# Fitting a minibinder to the helices of a DUF86 protein

A methionine lay in the middle of the binding site on the target, a DUF86 domain-containing protein from Planctomycetales, with small alanines beside it and charged residues farther out. Every structure and binding outcome described here was computed, not measured.

Target sequence: MTKDFDAHKLTWAVLLGRWVQFARSALALPDDAMGRALRASVPDIIGLQAVTMALGEAELLEPDERALGLDRARVLIQRHTRNLHTLFKDEGLPAKLTELIDDANDAVQQVEAMFDE

Starting minibinder, 73 residues: QEDERVDELLDFLKDLIKEYLNDDEAEEAIEEVEEAQESGDYEKIFDLVEKAFNSLKEKSPEVIKLFLKFLAQ

Predicted complex (target, then binder):
């Protein structure tokens, strides 16, 4: 249990780093339609950062608070995922972004399974 | 629009800073937040949210619950 929880904290740290790196890359994009659209998602990624950091302290949270955080993380991931699919609807979502989305959903599922106890 | 959501988060952080940090720490931290709000520099905002969260958490674990309740609204 404690060892598995520590592994989930590492997964959250990696996820947070990837989301922050994505947001920083989006901020560096040219000021064209794609760049503006990707930069518009940055506030949601800042929100996801905050939720992810709070969930990393899951031991301090009550079960309903953990569920609240997980629900919010899902909403933010889903909103970002829809935005990415819209942006890449003609060419398909790049593999790097698909991997980011899959990793985020996997991390949420792993943390949720841990909290179901 | 998007800036308003970030500004609301940063305003919330300033409220927590005022409540949980001592006067000297709070004054310094609030100045950093206000500089980030004025510049609109999202890279600074990412760093500042992490720094503020860690400082506030160290003062009171209750902050984590307040953070989640705010974000869930």
């Amino acid at each position: 249990m404690t060892k598995d929880f520590d592994a989930h904290k590492l997964t959250w740290a990696v996820l947070l780093g990837r989301w922050v790196q994505f947001a920083r890359s989006a901020l560096a994009l040219p000021d064209d339609a794609m760049g503006r659209a990707l930069r518009a998602s940055v506030p949601d990624i800042i929100g996801l950062q905050a939720v992810t950091m709070a969930l990393g302290e899951a031991e301090l949270l009550e079960p309903d608070e953990r569920a609240l955080g997980l629900d919010r993380a899902r909403v933010l991931i889903q909103r970002h995922t829809r935005n990415l699919h819209t942006l890449f609807k003609d060419e398909g979502l790049p593999a790097k972004l698909t991997e980011l989305i899959d990793d985020a959903n996997d991390a949420v599922q792993q943390v949720e399974a841990m909290f179901d106890e | 629009q998007e800036d308003e959501r970030v500004d609301e988060l940063l305003d919330f952080l300033k409220d927590l800073i005022k409540e949980y940090l001592n006067d000297d720490e709070a004054e310094e931290a609030i100045e950093e937040v206000e500089e980030a709000q004025e510049s609109g520099d999202y890279e600074k905002i990412f760093d500042l949210v992490e720094k503020a969260f860690n400082s506030l958490k160290e003062k009171s674990p209750e902050v984590i619950k307040l953070f989640l309740k705010f974000l869930a609204q």

The binder's helix 3 ran across that methionine, target M53. Helix 1 met target P43 and D44, while helix 4 reached from target A50 to L61 and E65. Each variant was made from the incumbent, the best design so far, and compared with it.

## E43D and K65R

The predicted verdict on E43D with K65R was an equivalent binder. In helix 3, binder E43 had rested against target R24, whereas D43 formed a salt bridge and a backbone hydrogen bond with it. In helix 4, arginine preserved the lysine's packing and salt bridge with target E65. Both substitutions conserved charge, and neither was kept.

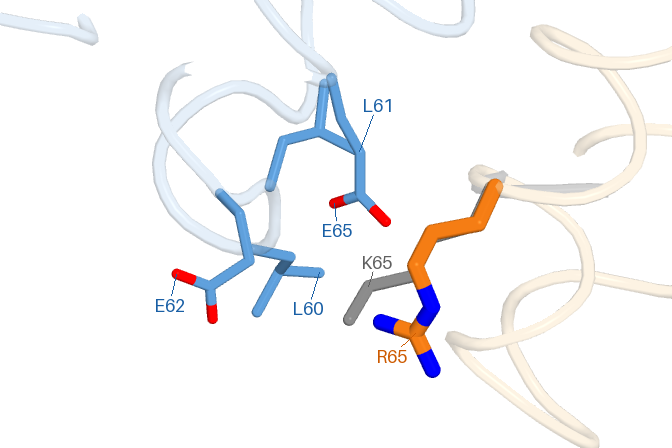
K65R beside target L60, L61, E62 and E65, with the old side chain gray, the new one orange and target residues blue. Only one of the repeated predictions is pictured each time, with dashes for its possible hydrogen bonds; the discussion ignores those that don't recur across predictions.

## K65E

After K65E, predicted binding was reduced. Binder K65 had paired with target E65, and the variant could not be placed reliably on the target. A carboxylate here plausibly turned attraction into repulsion.

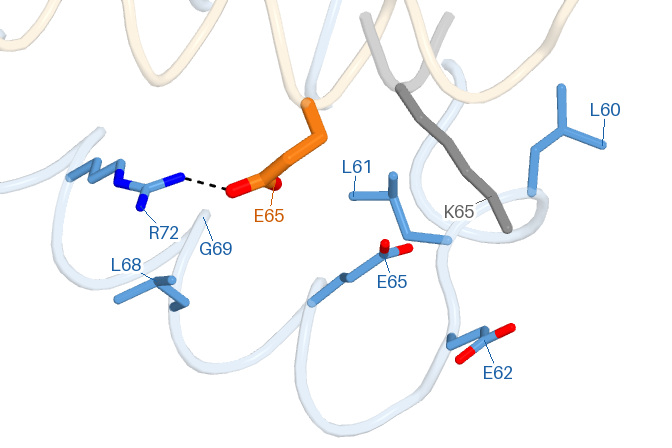
K65E with target L61, E62, E65 and R72.

## R5F and V6F

Relative to the incumbent, R5F with V6F made a poorer predicted binder. In helix 1, R5 had formed a salt bridge with target D44, though near the like charge of target R79, and V6 had touched target P43. No dependable bound arrangement emerged. Lost charge or added bulk could have been responsible, but the two were not separated.

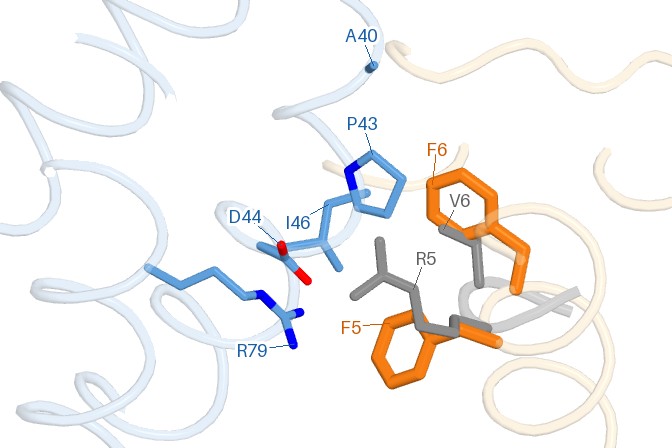
R5F and V6F with target P43, D44, I46 and R79.

## K65Y

K65Y rendered the binder far less potent in the prediction. Tyrosine could not replace the lysine's salt bridge to target E65, and its rigid ring may have fitted poorly. With the docking uncertain, no new contacts could explain the size of the drop.

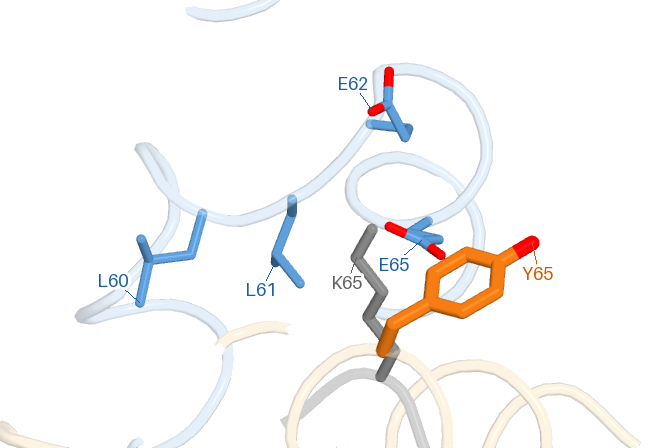
K65Y laid onto the earlier design's pose, near target L60, L61, E62 and E65.

## K65M

For K65M, the computed verdict was an impaired binder. Methionine offered a long, flexible chain without the charge, and again the binding mode was unresolved. This suggested that the starting design, still the incumbent, relied on its salt bridge to target E65.

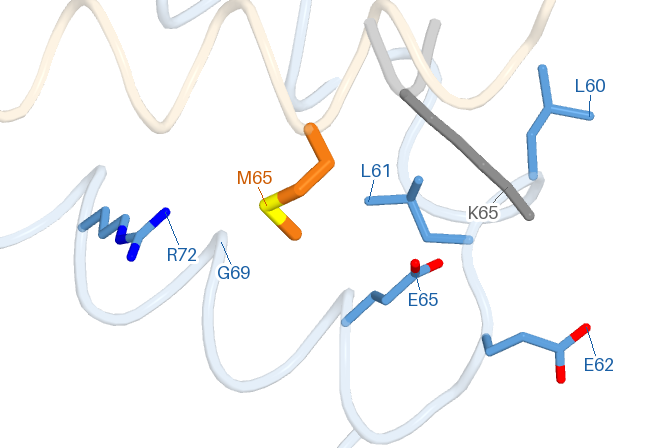
K65M among target L61, E62, E65 and R72.

## L68V

Predicted binding after L68V was greatly improved. In helix 4, the leucine had contacted target A54, L61, E65 and G69, whereas the shorter valine lay against target L61 and L68. Elsewhere, binder K65 gained a salt bridge to target E62, binder K69 met target E65, and binder V6 reached target I46, although binder F67 left target A50. The smaller side chain may have let the helix settle more favorably. This variant became the incumbent.

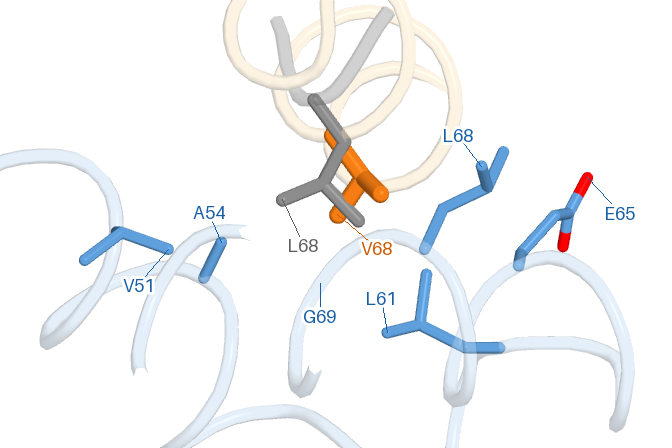
L68V with target A54, L61, E65, L68 and G69.

## V68T

Compared with the new incumbent, V68T gave a better predicted binder. Threonine retained the contact with target L61 but not target L68, and binder F67 returned to target A50. Threonine resembles valine with a hydroxyl replacing a methyl, which may have suited a spot bordered by acidic residues, though no hydrogen bond from it to the target appeared. T68 was carried forward.

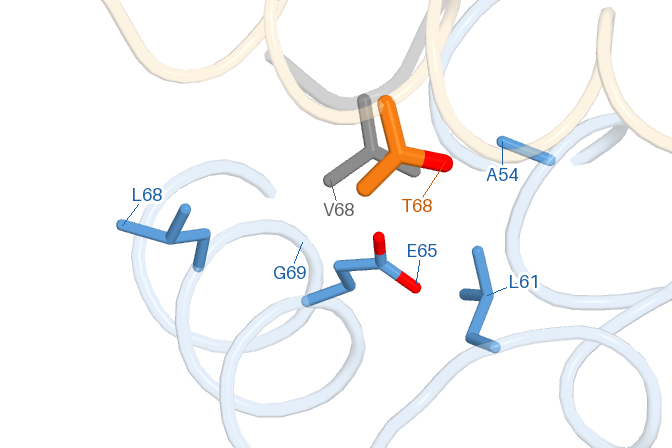
V68T with target A54, L61, E65 and L68.

## K65M alongside T68

K65M now left the binder about equally potent by computation. Methionine still leaned on target E65 but gave up the lysine's salt bridges to target E62 and E65. The same substitution had hurt the starting design, so the change at binder position 68 had apparently made this charge less important. The incumbent kept K65.

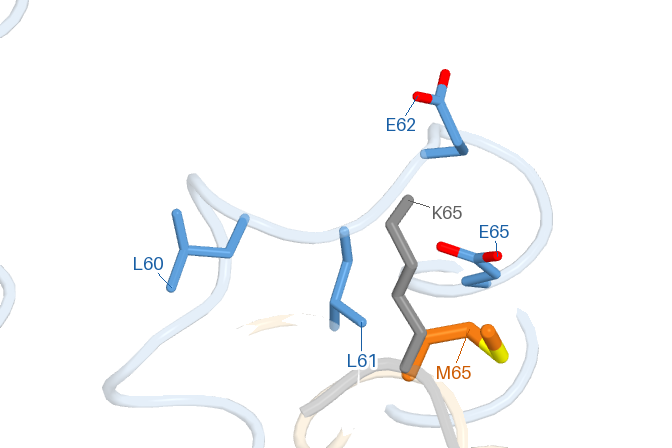
K65M beside target L60, L61, E62 and E65.

## D3S

The D3S variant was predicted to be an equivalent binder. In helix 1, aspartate and serine alike only grazed target P43, so there was probably little to gain or lose. The substitution was not adopted.

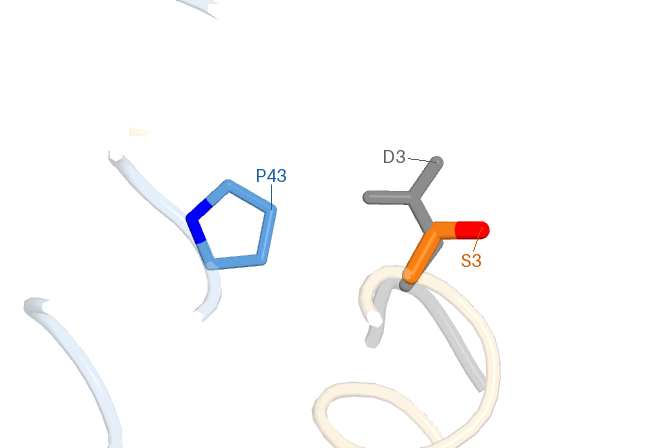
D3S near target P43.

## T68Y

After T68Y, modelled binding was sharply reduced. Threonine had sat against target L61, but the tyrosine variant found no convincing placement. Together with leucine and valine, this result pointed to limited room at binder position 68. Threonine stayed.

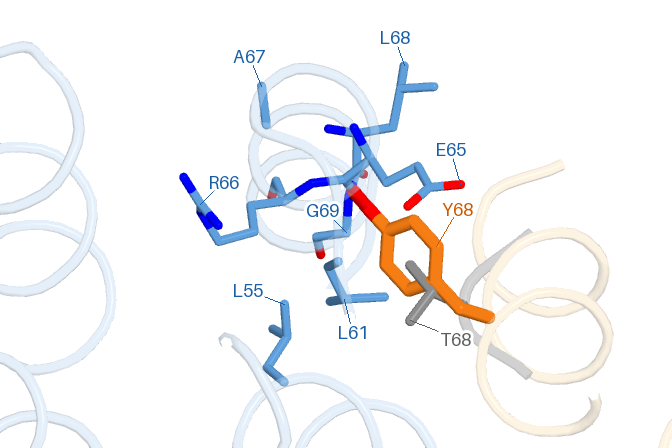
T68Y among target L55, L61, E65, L68 and G69.

## F67M

Against the incumbent, F67M made a far poorer predicted binder. The ring in helix 4 had covered target A50 and M53, while methionine merely brushed target A54. A flexible chain may have suited this space poorly, although the contacts alone did not establish why the penalty was so large. F67 remained.

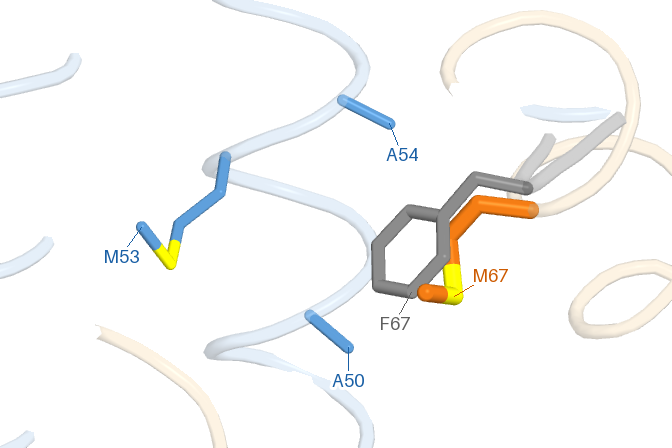
F67M with target A50, M53 and A54.

## E2R and F46Y

Together, E2R and F46Y were predicted to render the binder less potent. Binder E2 had touched target P43 and the like-charged D44 and formed a salt bridge with target R79. R2 made no lasting contact. In helix 3, Y46 kept the phenylalanine's contacts with target A23, V42, I45, I46 and Q49 and added hydrogen bonds to the backbone of target V42 and I46.

Elsewhere, binder D3 met target P43, binder R5 paired with target D44 while approaching target R79, and binder K65 lost its bridge to target E65. Neither substitution could be blamed alone, and both were dropped.

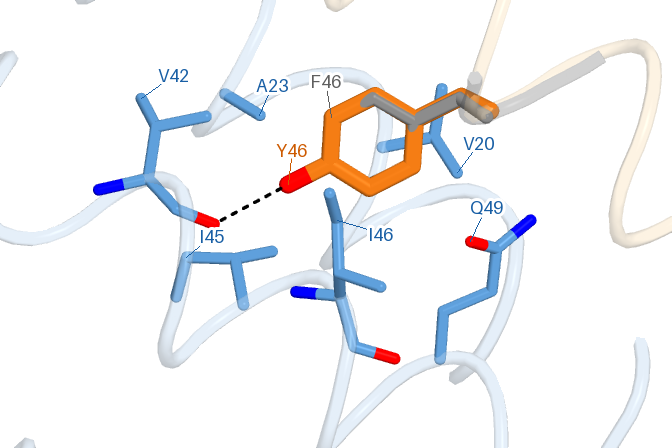
F46Y with target A23, V42, I45, I46 and Q49.

## F46I and E50Q

For F46I with E50Q, the predicted verdict was an improved binder. Isoleucine gave up the ring's packing with target A23, V42, I45 and Q49, resting on target V20 and I46 and keeping the backbone hydrogen bond to target Q49. Binder Q50 lay against target M53, as glutamate had. A compact branched residue may have fitted better, or a neutral amide may have suited the methionine. The pair entered the incumbent together, with the credit unresolved.

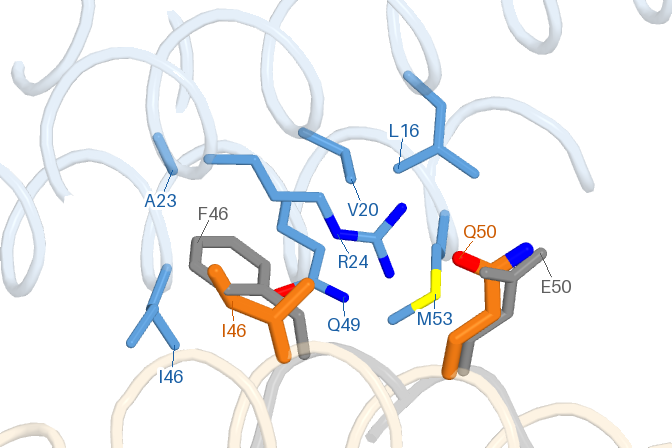
F46I and E50Q with target V20, I46, Q49 and M53.

## E2D and L9V

Computed binding after E2D and L9V was essentially unchanged. The shorter D2 stayed on target P43 and near target D44 but lost the salt bridge to target R79. Also in helix 1, L9 had skimmed target I46 and A50, while V9 had no persistent contact. Binder F67 lost touch with target M53. These contacts seemed to matter little in sum, and the incumbent stood.

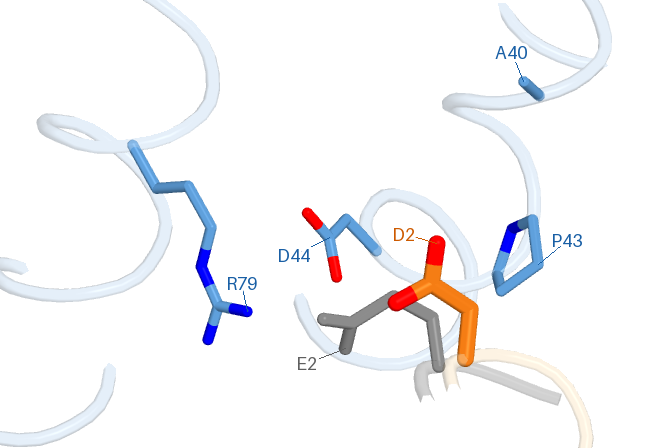
E2D with target P43, D44 and R79.

## L71F

Relative to the incumbent, L71F produced a much poorer predicted binder. In helix 4, leucine had nestled against target A50 and V51, with a backbone hydrogen bond to target R72. Phenylalanine instead contacted target G47, A50 and R72, without that bond. Among other shifts, binder I64 gained target A54, binder K65 lost its bridge to target E65, and binder F67 left target M53. The ring may have displaced the helix, and L71 was retained.

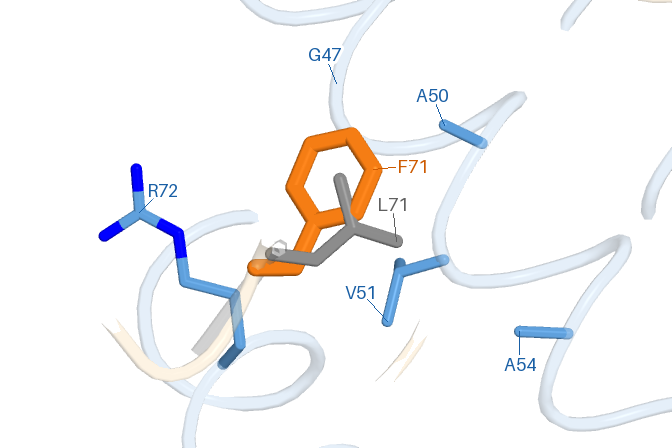
L71F with target G47, A50, V51 and R72.

## K65R alone

K65R left the binder's expected potency about equal. Lysine had formed salt bridges with target E62 and E65 and a hydrogen bond to the backbone of target L60. Arginine kept only the packing and bridge with target E65, and binder K57 stopped packing against target E57. The extra polar contacts seemed dispensable, but the incumbent kept lysine.

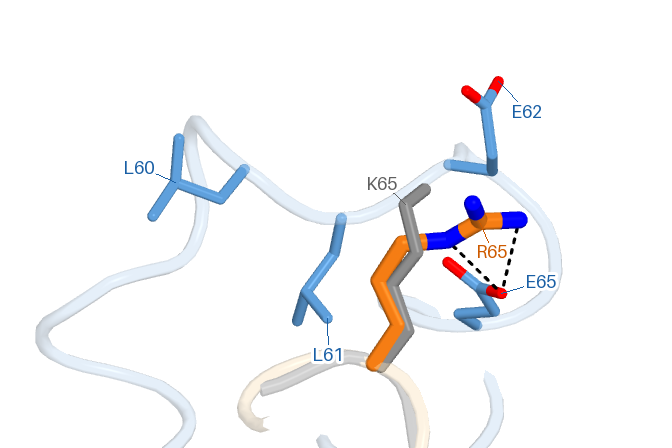
K65R with target L60, L61, E62 and E65.

## F67V

The computed verdict on F67V was an equivalent binder, and it was not adopted. Valine surrendered the ring's contacts with target A50 and M53 and made no stable replacement. Lost packing was therefore an incomplete explanation for F67M. The background had since changed at binder positions 46 and 50, and the contacts did not explain the contrast.

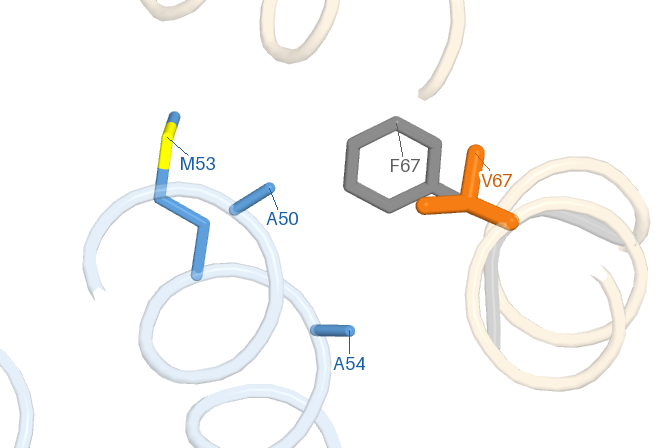
F67V with target A50, M53 and A54.

## The resulting design

The best design carried F46I, E50Q and L68T, the last reached through valine. It was predicted to bind far better than the start, with a confidently modelled interface.

Final sequence: QEDERVDELLDFLKDLIKEYLNDDEAEEAIEEVEEAQESGDYEKIIDLVQKAFNSLKEKSPEVIKLFTKFLAQ

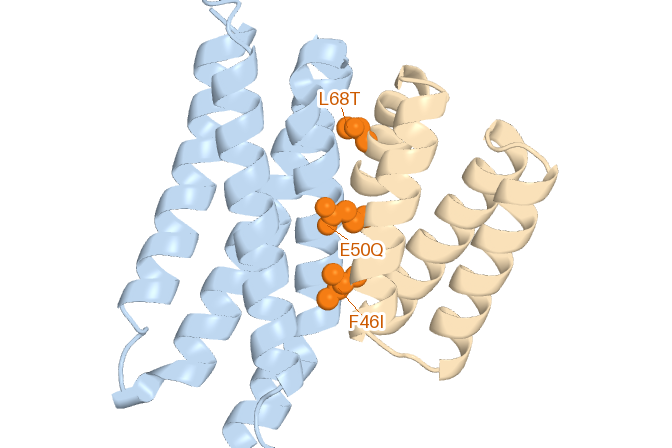
The whole final complex, with the target pale blue, the binder pale orange and side chains that differ from the start as orange spheres.

## What this target wants from a binder

The predictions favored modestly sized side chains over a largely nonpolar center. The clearest case was binder position 68, beside target L61, where threonine surpassed valine and valine far surpassed leucine. Binder position 71 favored leucine against target A50 and V51. In helix 3, I46 and Q50 were favored as a pair, facing target V20, I46 and M53. Binder Y42, V49, F53 and I64 supplied further packing but were never varied.

Around that center, the modelled interface paired opposite charges: binder E2 with target R79, binder D47 with target R24, binder K57 with target E57, and binder K65 and K69 with target E65. Lysine or arginine suited position 65, and methionine was tolerated once T68 was present.

The predictions disfavored tyrosine at binder positions 65 and 68, phenylalanine at 71, glutamate at 65 and methionine at 67, as well as the pairs R5F with V6F and E2R with F46Y. Every variant that introduced a new aromatic ring was predicted to bind less well.